Biochemist: What surface does this nanobody cover? The target is a DUF6875 domain-containing protein from Microbacteriaceae, possibly just one domain of it.

Target: MAAEMIPTIHEWAISFLTRPHEMLGRAGAVCPFTKPSLDRQMFWAGVDDAHYTTPDQLVGLMEGMADQFIELPGEAGKDAIFKVALVVLPNVTDYALIDRAHASLKDRFVSQGLMIGQFYPGCTVGGLWNPEFKPLDAPLPMLVIRHMVVTDFPFLVGSREWMDIFLRKFAPSIPSPVRAAMVQHLATAA

Starting nanobody: QVQLVESGGGLVQAGGSLRLSCAASERTSYIARMGWFRQAPGKEREFVAAINITDGSTDYADSVKGRFTISRDNNKNTISLQMNSLKPEDTAVYYCAAQSRLLNIPIGLEFDHWGQGTQVTVSS

Backbone model:
């Protein structure tokens, strides 16, 4: 089981995440961090084949995984943004559990300067640049941990608390294109 | 880093029993599965048994099903292998192994921590 799933995730990352996509709505790779992550040996994955049945069980798992994530090799300076950990959950067949756990974890992860992502077969969450693109549709259900990056602001704007954390972390060094996008977002809000 | 130390090996007559133990270091919270492999002289290392640390589920090689039982001590970072109805073909060095919860891709070895091994000899 696990021996087959890790190659599947690796092939998915190579064939999808590191590549452009016609529906993406912008130039470049679906995830611009995945290839650098693989090249630097900072792409971590694991299979947890326990039978989780509640969101709280997944929350507990991922809080422990966040601690392990911080201790993984490759944490160094500005390249730390390329460290990622994918926790594959093959025996979670009710994907609402993943969505509920993700929602419950996001405040805690953001408060630690981390991001958490949900992926699973048929996930309908739309892409930032084209709502019809489904970048989180993945071959296996999983929860993913990474460091927050400056381009995460669109995922954080819905919370005053998350934006406060984002600005404390990045304000002295927000790149000009990111600042322009932030201004445009604020200028179009009523 | 996880360190694994086996004990309990020895010489036993065919039909007899042995119990192997493996003690893991203080970082078992990073371990998804633990298990046993064995290697007879001149042969490839082969899987014997494994236990999932989270839910206690077990897996066995066909050659040992019904004779060997893997278990985990709830109060210690220790797994055990109870080996009953031993046969001369069970003679091997037995290695404790552990699988980290997170493995670096693409190199992801299923079991990435190994003990030094303990000899089990079954005489006819």

Structural biologist: It covers a strand and the helices and loops around it. The nanobody's CDR3 pairs backbone to backbone with target Phe43 and Ala45, CDR1 meets the helix carrying Gln68 and Glu71, and CDR2 lies near Asp49. Numbering is sequential along each chain, not an antibody scheme. The structures and binding effects are all predictions and may be mistaken.

Biochemist: Each step is compared with the parent, the best design so far. What comes of alanine 32 to aspartate, in CDR1?

Structural biologist: Ala32 has no stable contact with the target. The variant is a poorer predicted binder and is dropped. It cannot be placed reliably, but a carboxylate near target Val47 and Asp48 may be poorly solvated or repelled.

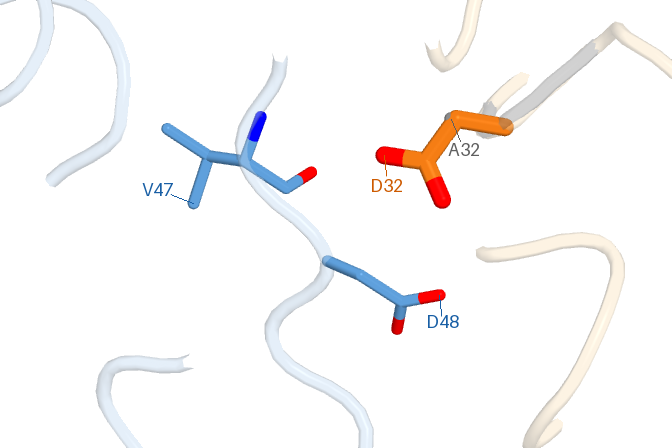
Alanine 32 to aspartate, overlaid on the parent's pose near target Val47 and Asp48, with the old side chain gray, the new one orange and target residues blue. Dashes in these pictures mark polar contacts in a single prediction; only those that persist from model to model count as bonds in the text.

Biochemist: And leucine 103 to glutamine with asparagine 104 to proline, in CDR3?

Structural biologist: Leu103 makes a backbone hydrogen bond with target Ala45. Asn104 bonds to the backbone of target Gln41 and Phe43 and rests against Gln41 and Trp44. Predicted affinity is higher, so both substitutions enter the parent. Gln103 keeps the backbone bond, Pro104 touches only Trp44, and binder Leu102 now reaches Trp44 too. Better packing around that ring may outweigh the lost bonds, though neither substitution can be credited alone.

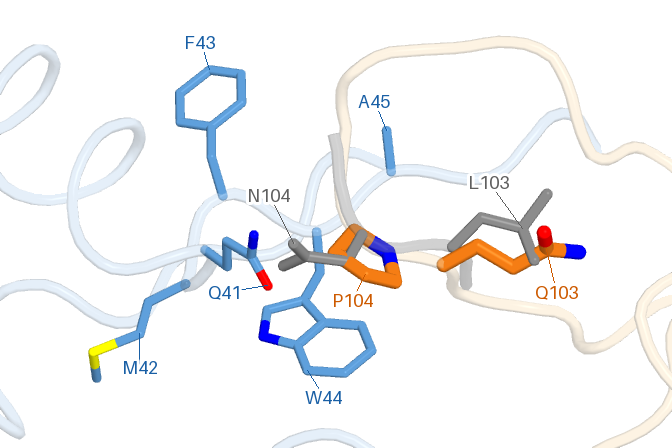
Leucine 103 to glutamine and asparagine 104 to proline, beside target Gln41 through Ala45.

Biochemist: What about proline 104 to phenylalanine?

Structural biologist: Pro104 lies against target Trp44. The variant is a far poorer predicted binder, and proline stays. No trustworthy pose emerges; the phenyl ring is probably too bulky this close to the target strand.

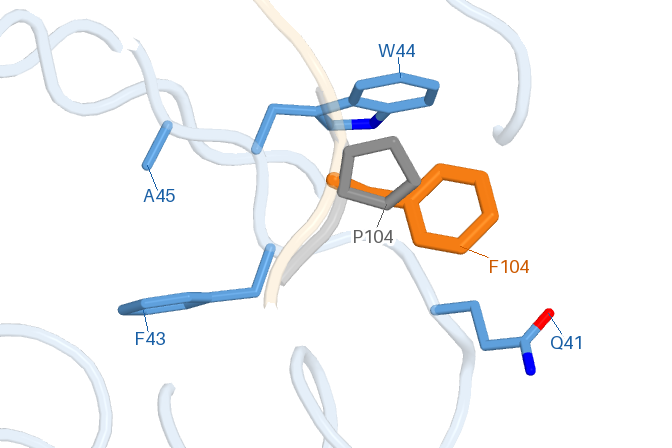
Proline 104 to phenylalanine, near target Gln41, Phe43 and Trp44.

Biochemist: Back in CDR1, tyrosine 30 to histidine?

Structural biologist: Tyr30 contacts target Gln68 and Glu71, hydrogen bonding to the latter. Predicted affinity is about the same, so the parent stands. His30 touches only Gln68, and binder Arg27 loses its salt bridge to Glu71. These polar contacts may gain little over bonding to water.

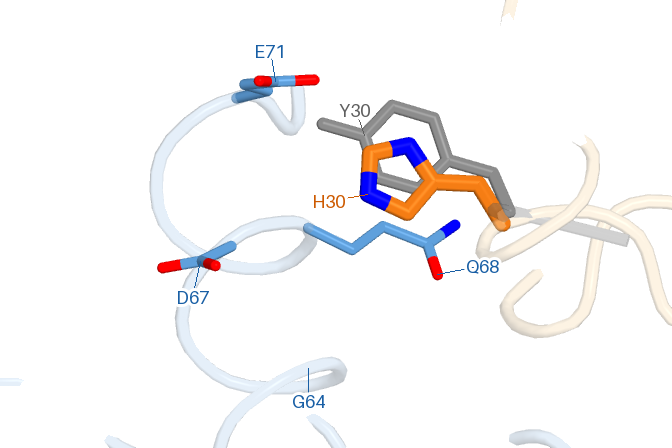
Tyrosine 30 to histidine, facing target Asp67, Gln68 and Glu71.

Biochemist: How does isoleucine 105 to arginine fare?

Structural biologist: Ile105 nestles among target His10, Phe43 and Ala45, and its backbone bonds to Phe43. With arginine, predicted affinity is lower, and isoleucine is retained. The placement is uncertain, but burying a charge in this largely nonpolar pocket is likely to be costly.

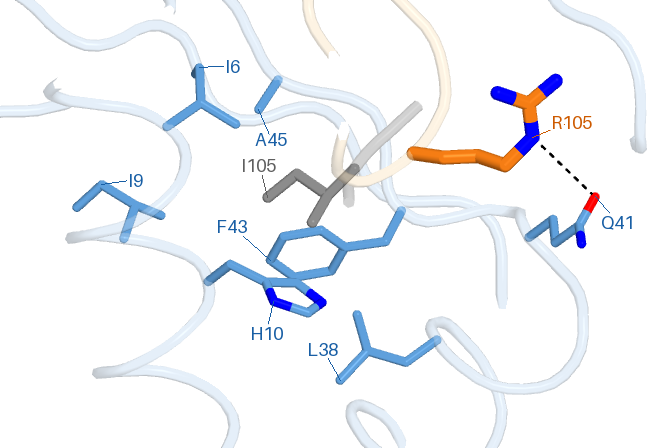
Isoleucine 105 to arginine, among target Ile6, His10, Phe43 and Ala45.

Biochemist: Suppose we combine proline 104 to serine with isoleucine 107 to leucine.

Structural biologist: Pro104 leans on target Trp44, while Ile107 only grazes target Ile6. The pair leaves predicted affinity essentially unchanged and is not kept. Ser104 still touches Trp44 and bonds to the Gln41 backbone, while Leu107 has no lasting contact. Binder Leu102 loses Trp44, and binder Tyr30 gains target Asp67. Gains and losses may cancel, and position 104 seems to accept another compact residue.

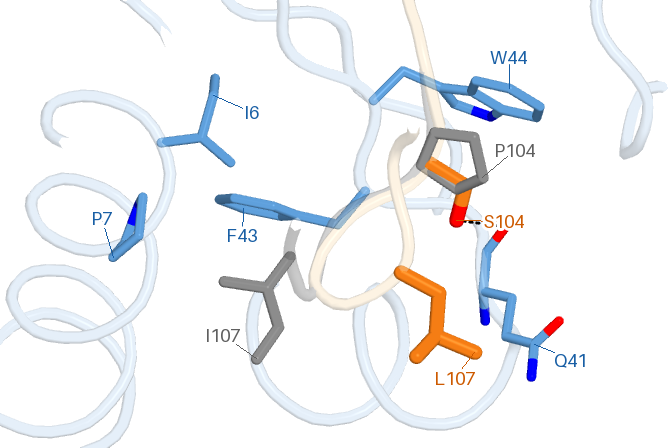
Proline 104 to serine and isoleucine 107 to leucine, with target Ile6, Gln41 and Trp44.

Biochemist: What happens with tyrosine 30 to glycine plus leucine 102 to valine?

Structural biologist: Tyr30 meets target Gln68 and Glu71, and Leu102 sits among target Trp44, Ala45, Met65, Gln68 and Ala85. The variant is a comparable predicted binder, so the parent remains. Gly30 just brushes Gln68. Val102 keeps Trp44, Ala45 and Met65, exchanging the others for Leu72, and binder Arg33 forms a salt bridge with target Asp49. Valine probably preserves enough nonpolar packing, although the new bridge could mask a loss.

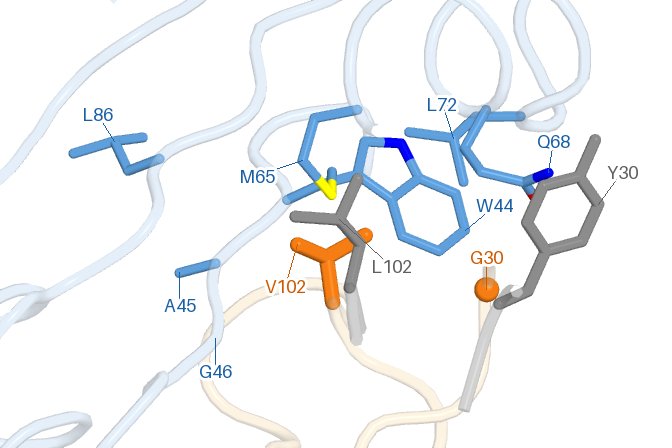
Tyrosine 30 to glycine and leucine 102 to valine, with target Trp44, Met65, Gln68 and Leu72.

Biochemist: And threonine 54 to isoleucine, in CDR2, together with arginine 101 to tryptophan, in CDR3?

Structural biologist: Thr54 lightly touches target Asp48 and Tyr52. Arg101 forms a salt bridge with Asp48 and lies along target Met65. This is a poorer predicted binder, and both substitutions are discarded. There is no dependable pose. Tryptophan cannot pair with the acid as arginine does, a plausible cause, but the isoleucine could also contribute.

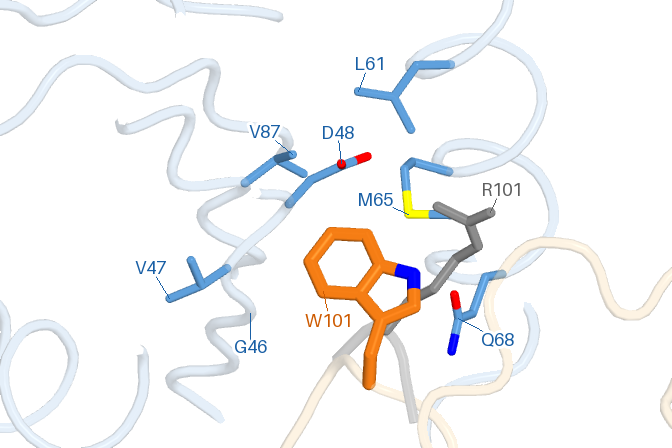
Arginine 101 to tryptophan, near target Asp48, Leu61 and Met65.

Biochemist: What does isoleucine 105 to lysine do?

Structural biologist: Ile105 occupies the pocket lined by target His10, Phe43 and Ala45. Predicted affinity is far lower, so isoleucine stays. The binder cannot be positioned with confidence. As with arginine, the likely problem is a charge where a nonpolar side chain fits.

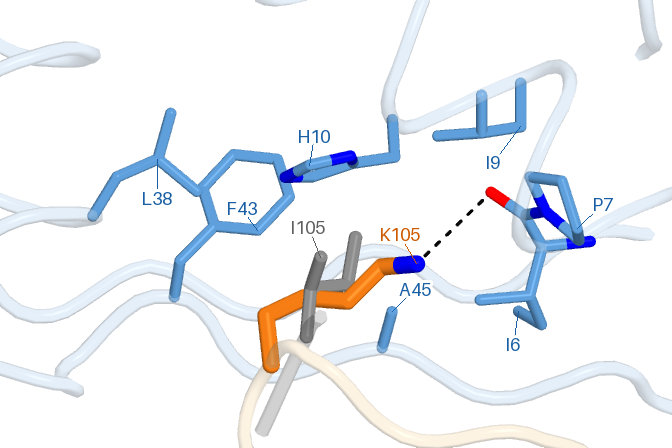
Isoleucine 105 to lysine, among target Ile9, His10, Leu38 and Phe43.

Biochemist: How about glutamine 103 to isoleucine?

Structural biologist: Gln103 engages target Ala45 through its backbone. Predicted affinity hardly moves, and glutamine remains. Ile103 makes the same hydrogen bond, as leucine does, which suggests the main chain matters more here than the side chain.

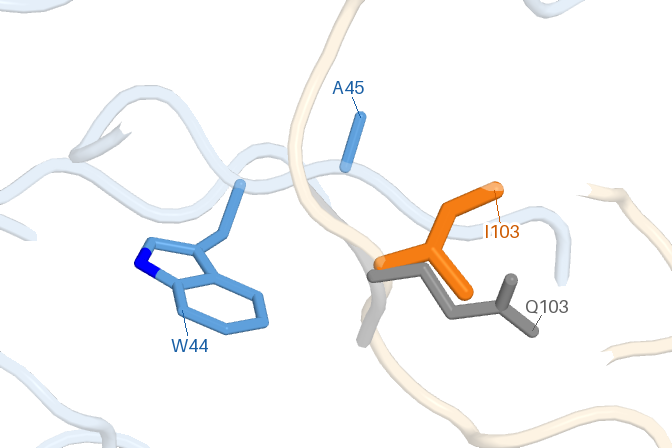
Glutamine 103 to isoleucine, beside target Trp44 and Ala45.

Biochemist: Further along CDR3, glycine 108 to valine?

Structural biologist: Gly108 makes no consistent contact. The variant is a better predicted binder and becomes the parent. Val108 settles against target Ile6, probably extending the hydrophobic patch next to binder Ile105.

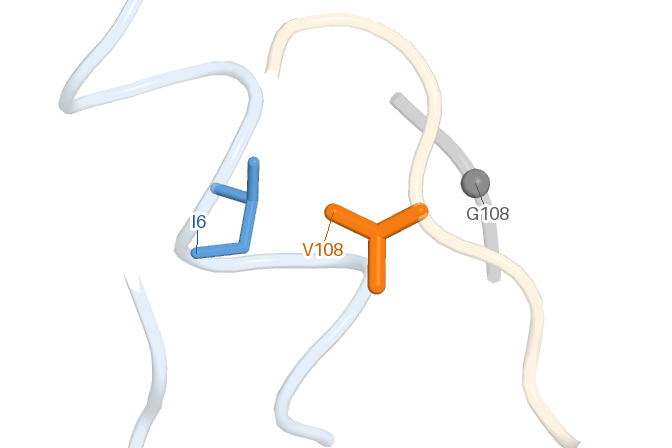
Glycine 108 to valine, next to target Ile6.

Biochemist: In CDR2, what follows from serine 57 to arginine?

Structural biologist: Ser57 has no regular partner on the target. Predicted affinity is higher with arginine, which is carried forward. Arg57 forms a salt bridge with target Asp49; its length and charge presumably let it reach an acid that serine cannot.

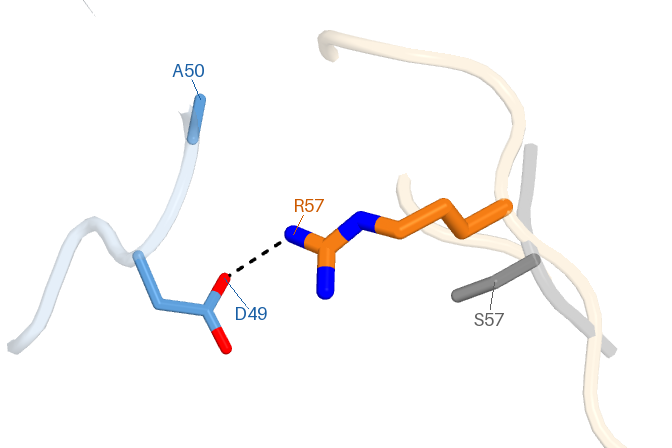
Serine 57 to arginine, near target Asp49 and Ala50.

Biochemist: And tyrosine 30 to serine?

Structural biologist: In this parent, Tyr30 spans target Asp67, Gln68 and Glu71 and hydrogen bonds to Glu71. The variant is a similar predicted binder and is not adopted. Ser30 touches only Gln68, so the ring and its bond appear dispensable.

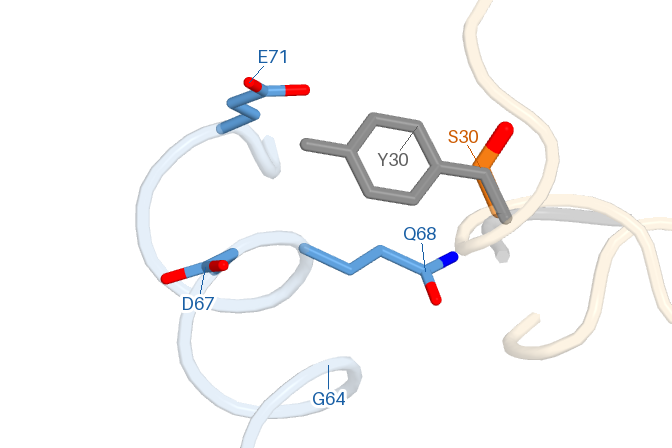
Tyrosine 30 to serine, facing target Asp67, Gln68 and Glu71.

Biochemist: What does alanine 32 to aspartate do in this parent?

Structural biologist: Ala32 still lacks a persistent contact. Predicted affinity is lower, and alanine is kept. Asp32 skims target Val47, while binder Tyr30 loses target Asp67 and binder Ile105 loses target Ala45. An unpaired charge may be nudging the binder out of position.

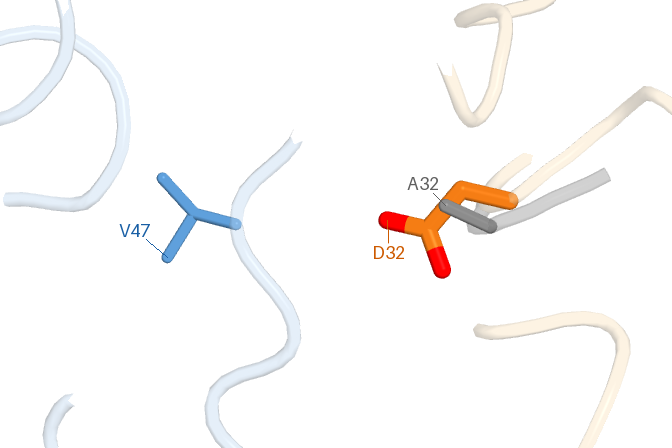
Alanine 32 to aspartate, beside target Val47.

Biochemist: What about tyrosine 30 to alanine?

Structural biologist: Tyr30 again covers target Asp67, Gln68 and Glu71. There is no appreciable change in predicted affinity, and the parent stands. Ala30 makes only glancing contact with Gln68, further suggesting that tyrosine's contacts contribute little.

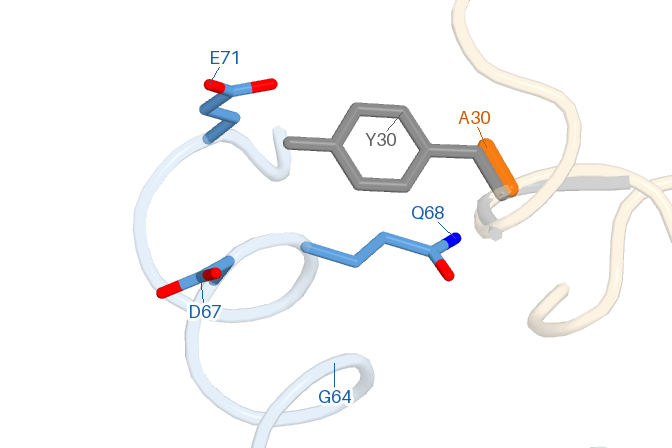
Tyrosine 30 to alanine, facing target Asp67, Gln68 and Glu71.

Biochemist: And alanine 32 to aspartate with asparagine 52 to lysine, in CDR2?

Structural biologist: Ala32 has no stable contact, and Asn52 only brushes target Asp49. The result is a poorer predicted binder, and neither is kept. Lys52 forms a salt bridge with Asp49 and Asp32 finds no partner, while binder Tyr30 loses target Asp67 and binder Arg101 loses target Met65. Aspartate alone lowers predicted affinity, so it is the likelier cause; lysine's own effect is unknown.

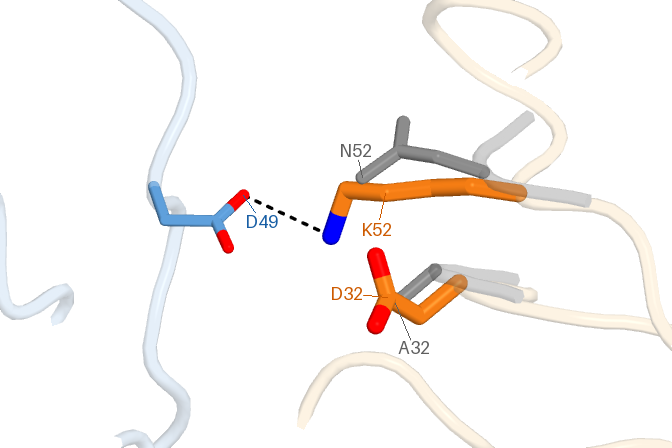
Alanine 32 to aspartate and asparagine 52 to lysine, with target Asp49.

Biochemist: Which design comes out best overall?

Structural biologist: The one carrying serine 57 to arginine, leucine 103 to glutamine, asparagine 104 to proline and glycine 108 to valine. It is a far better predicted binder than the starting nanobody, with moderate confidence in the modelled interface.

Final nanobody: QVQLVESGGGLVQAGGSLRLSCAASERTSYIARMGWFRQAPGKEREFVAAINITDGRTDYADSVKGRFTISRDNNKNTISLQMNSLKPEDTAVYYCAAQSRLQPIPIVLEFDHWGQGTQVTVSS

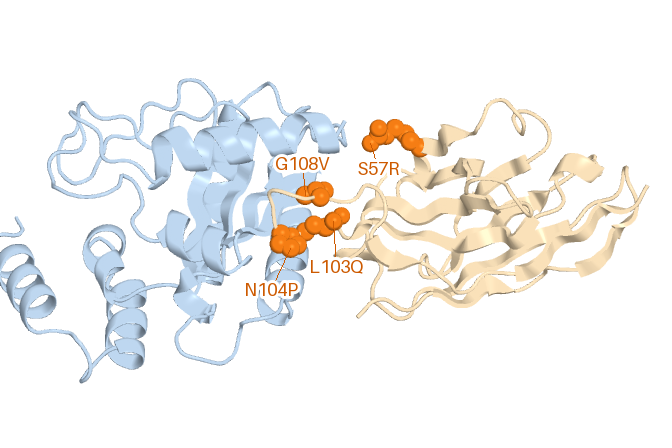
The final complex, with the target pale blue, the binder pale orange and side chains that differ from the start as orange spheres.

Biochemist: So what does this target want from a binder?

Structural biologist: The predictions favor a CDR3 that pairs its backbone with the target strand at binder positions 103 and 105, surrounded by nonpolar packing. That means isoleucine at 105 in the pocket by target Phe43, leucine or perhaps valine at 102 against Trp44 and Met65, a compact residue at 104, and valine at 108 against Ile6. They also favor arginine at 57 opposite target Asp49, and probably at 101 opposite Asp48. Binder positions 30 and 103 tolerate varied side chains. The features to avoid are positive charge at 105, a bulky ring at 104 and aspartate at 32.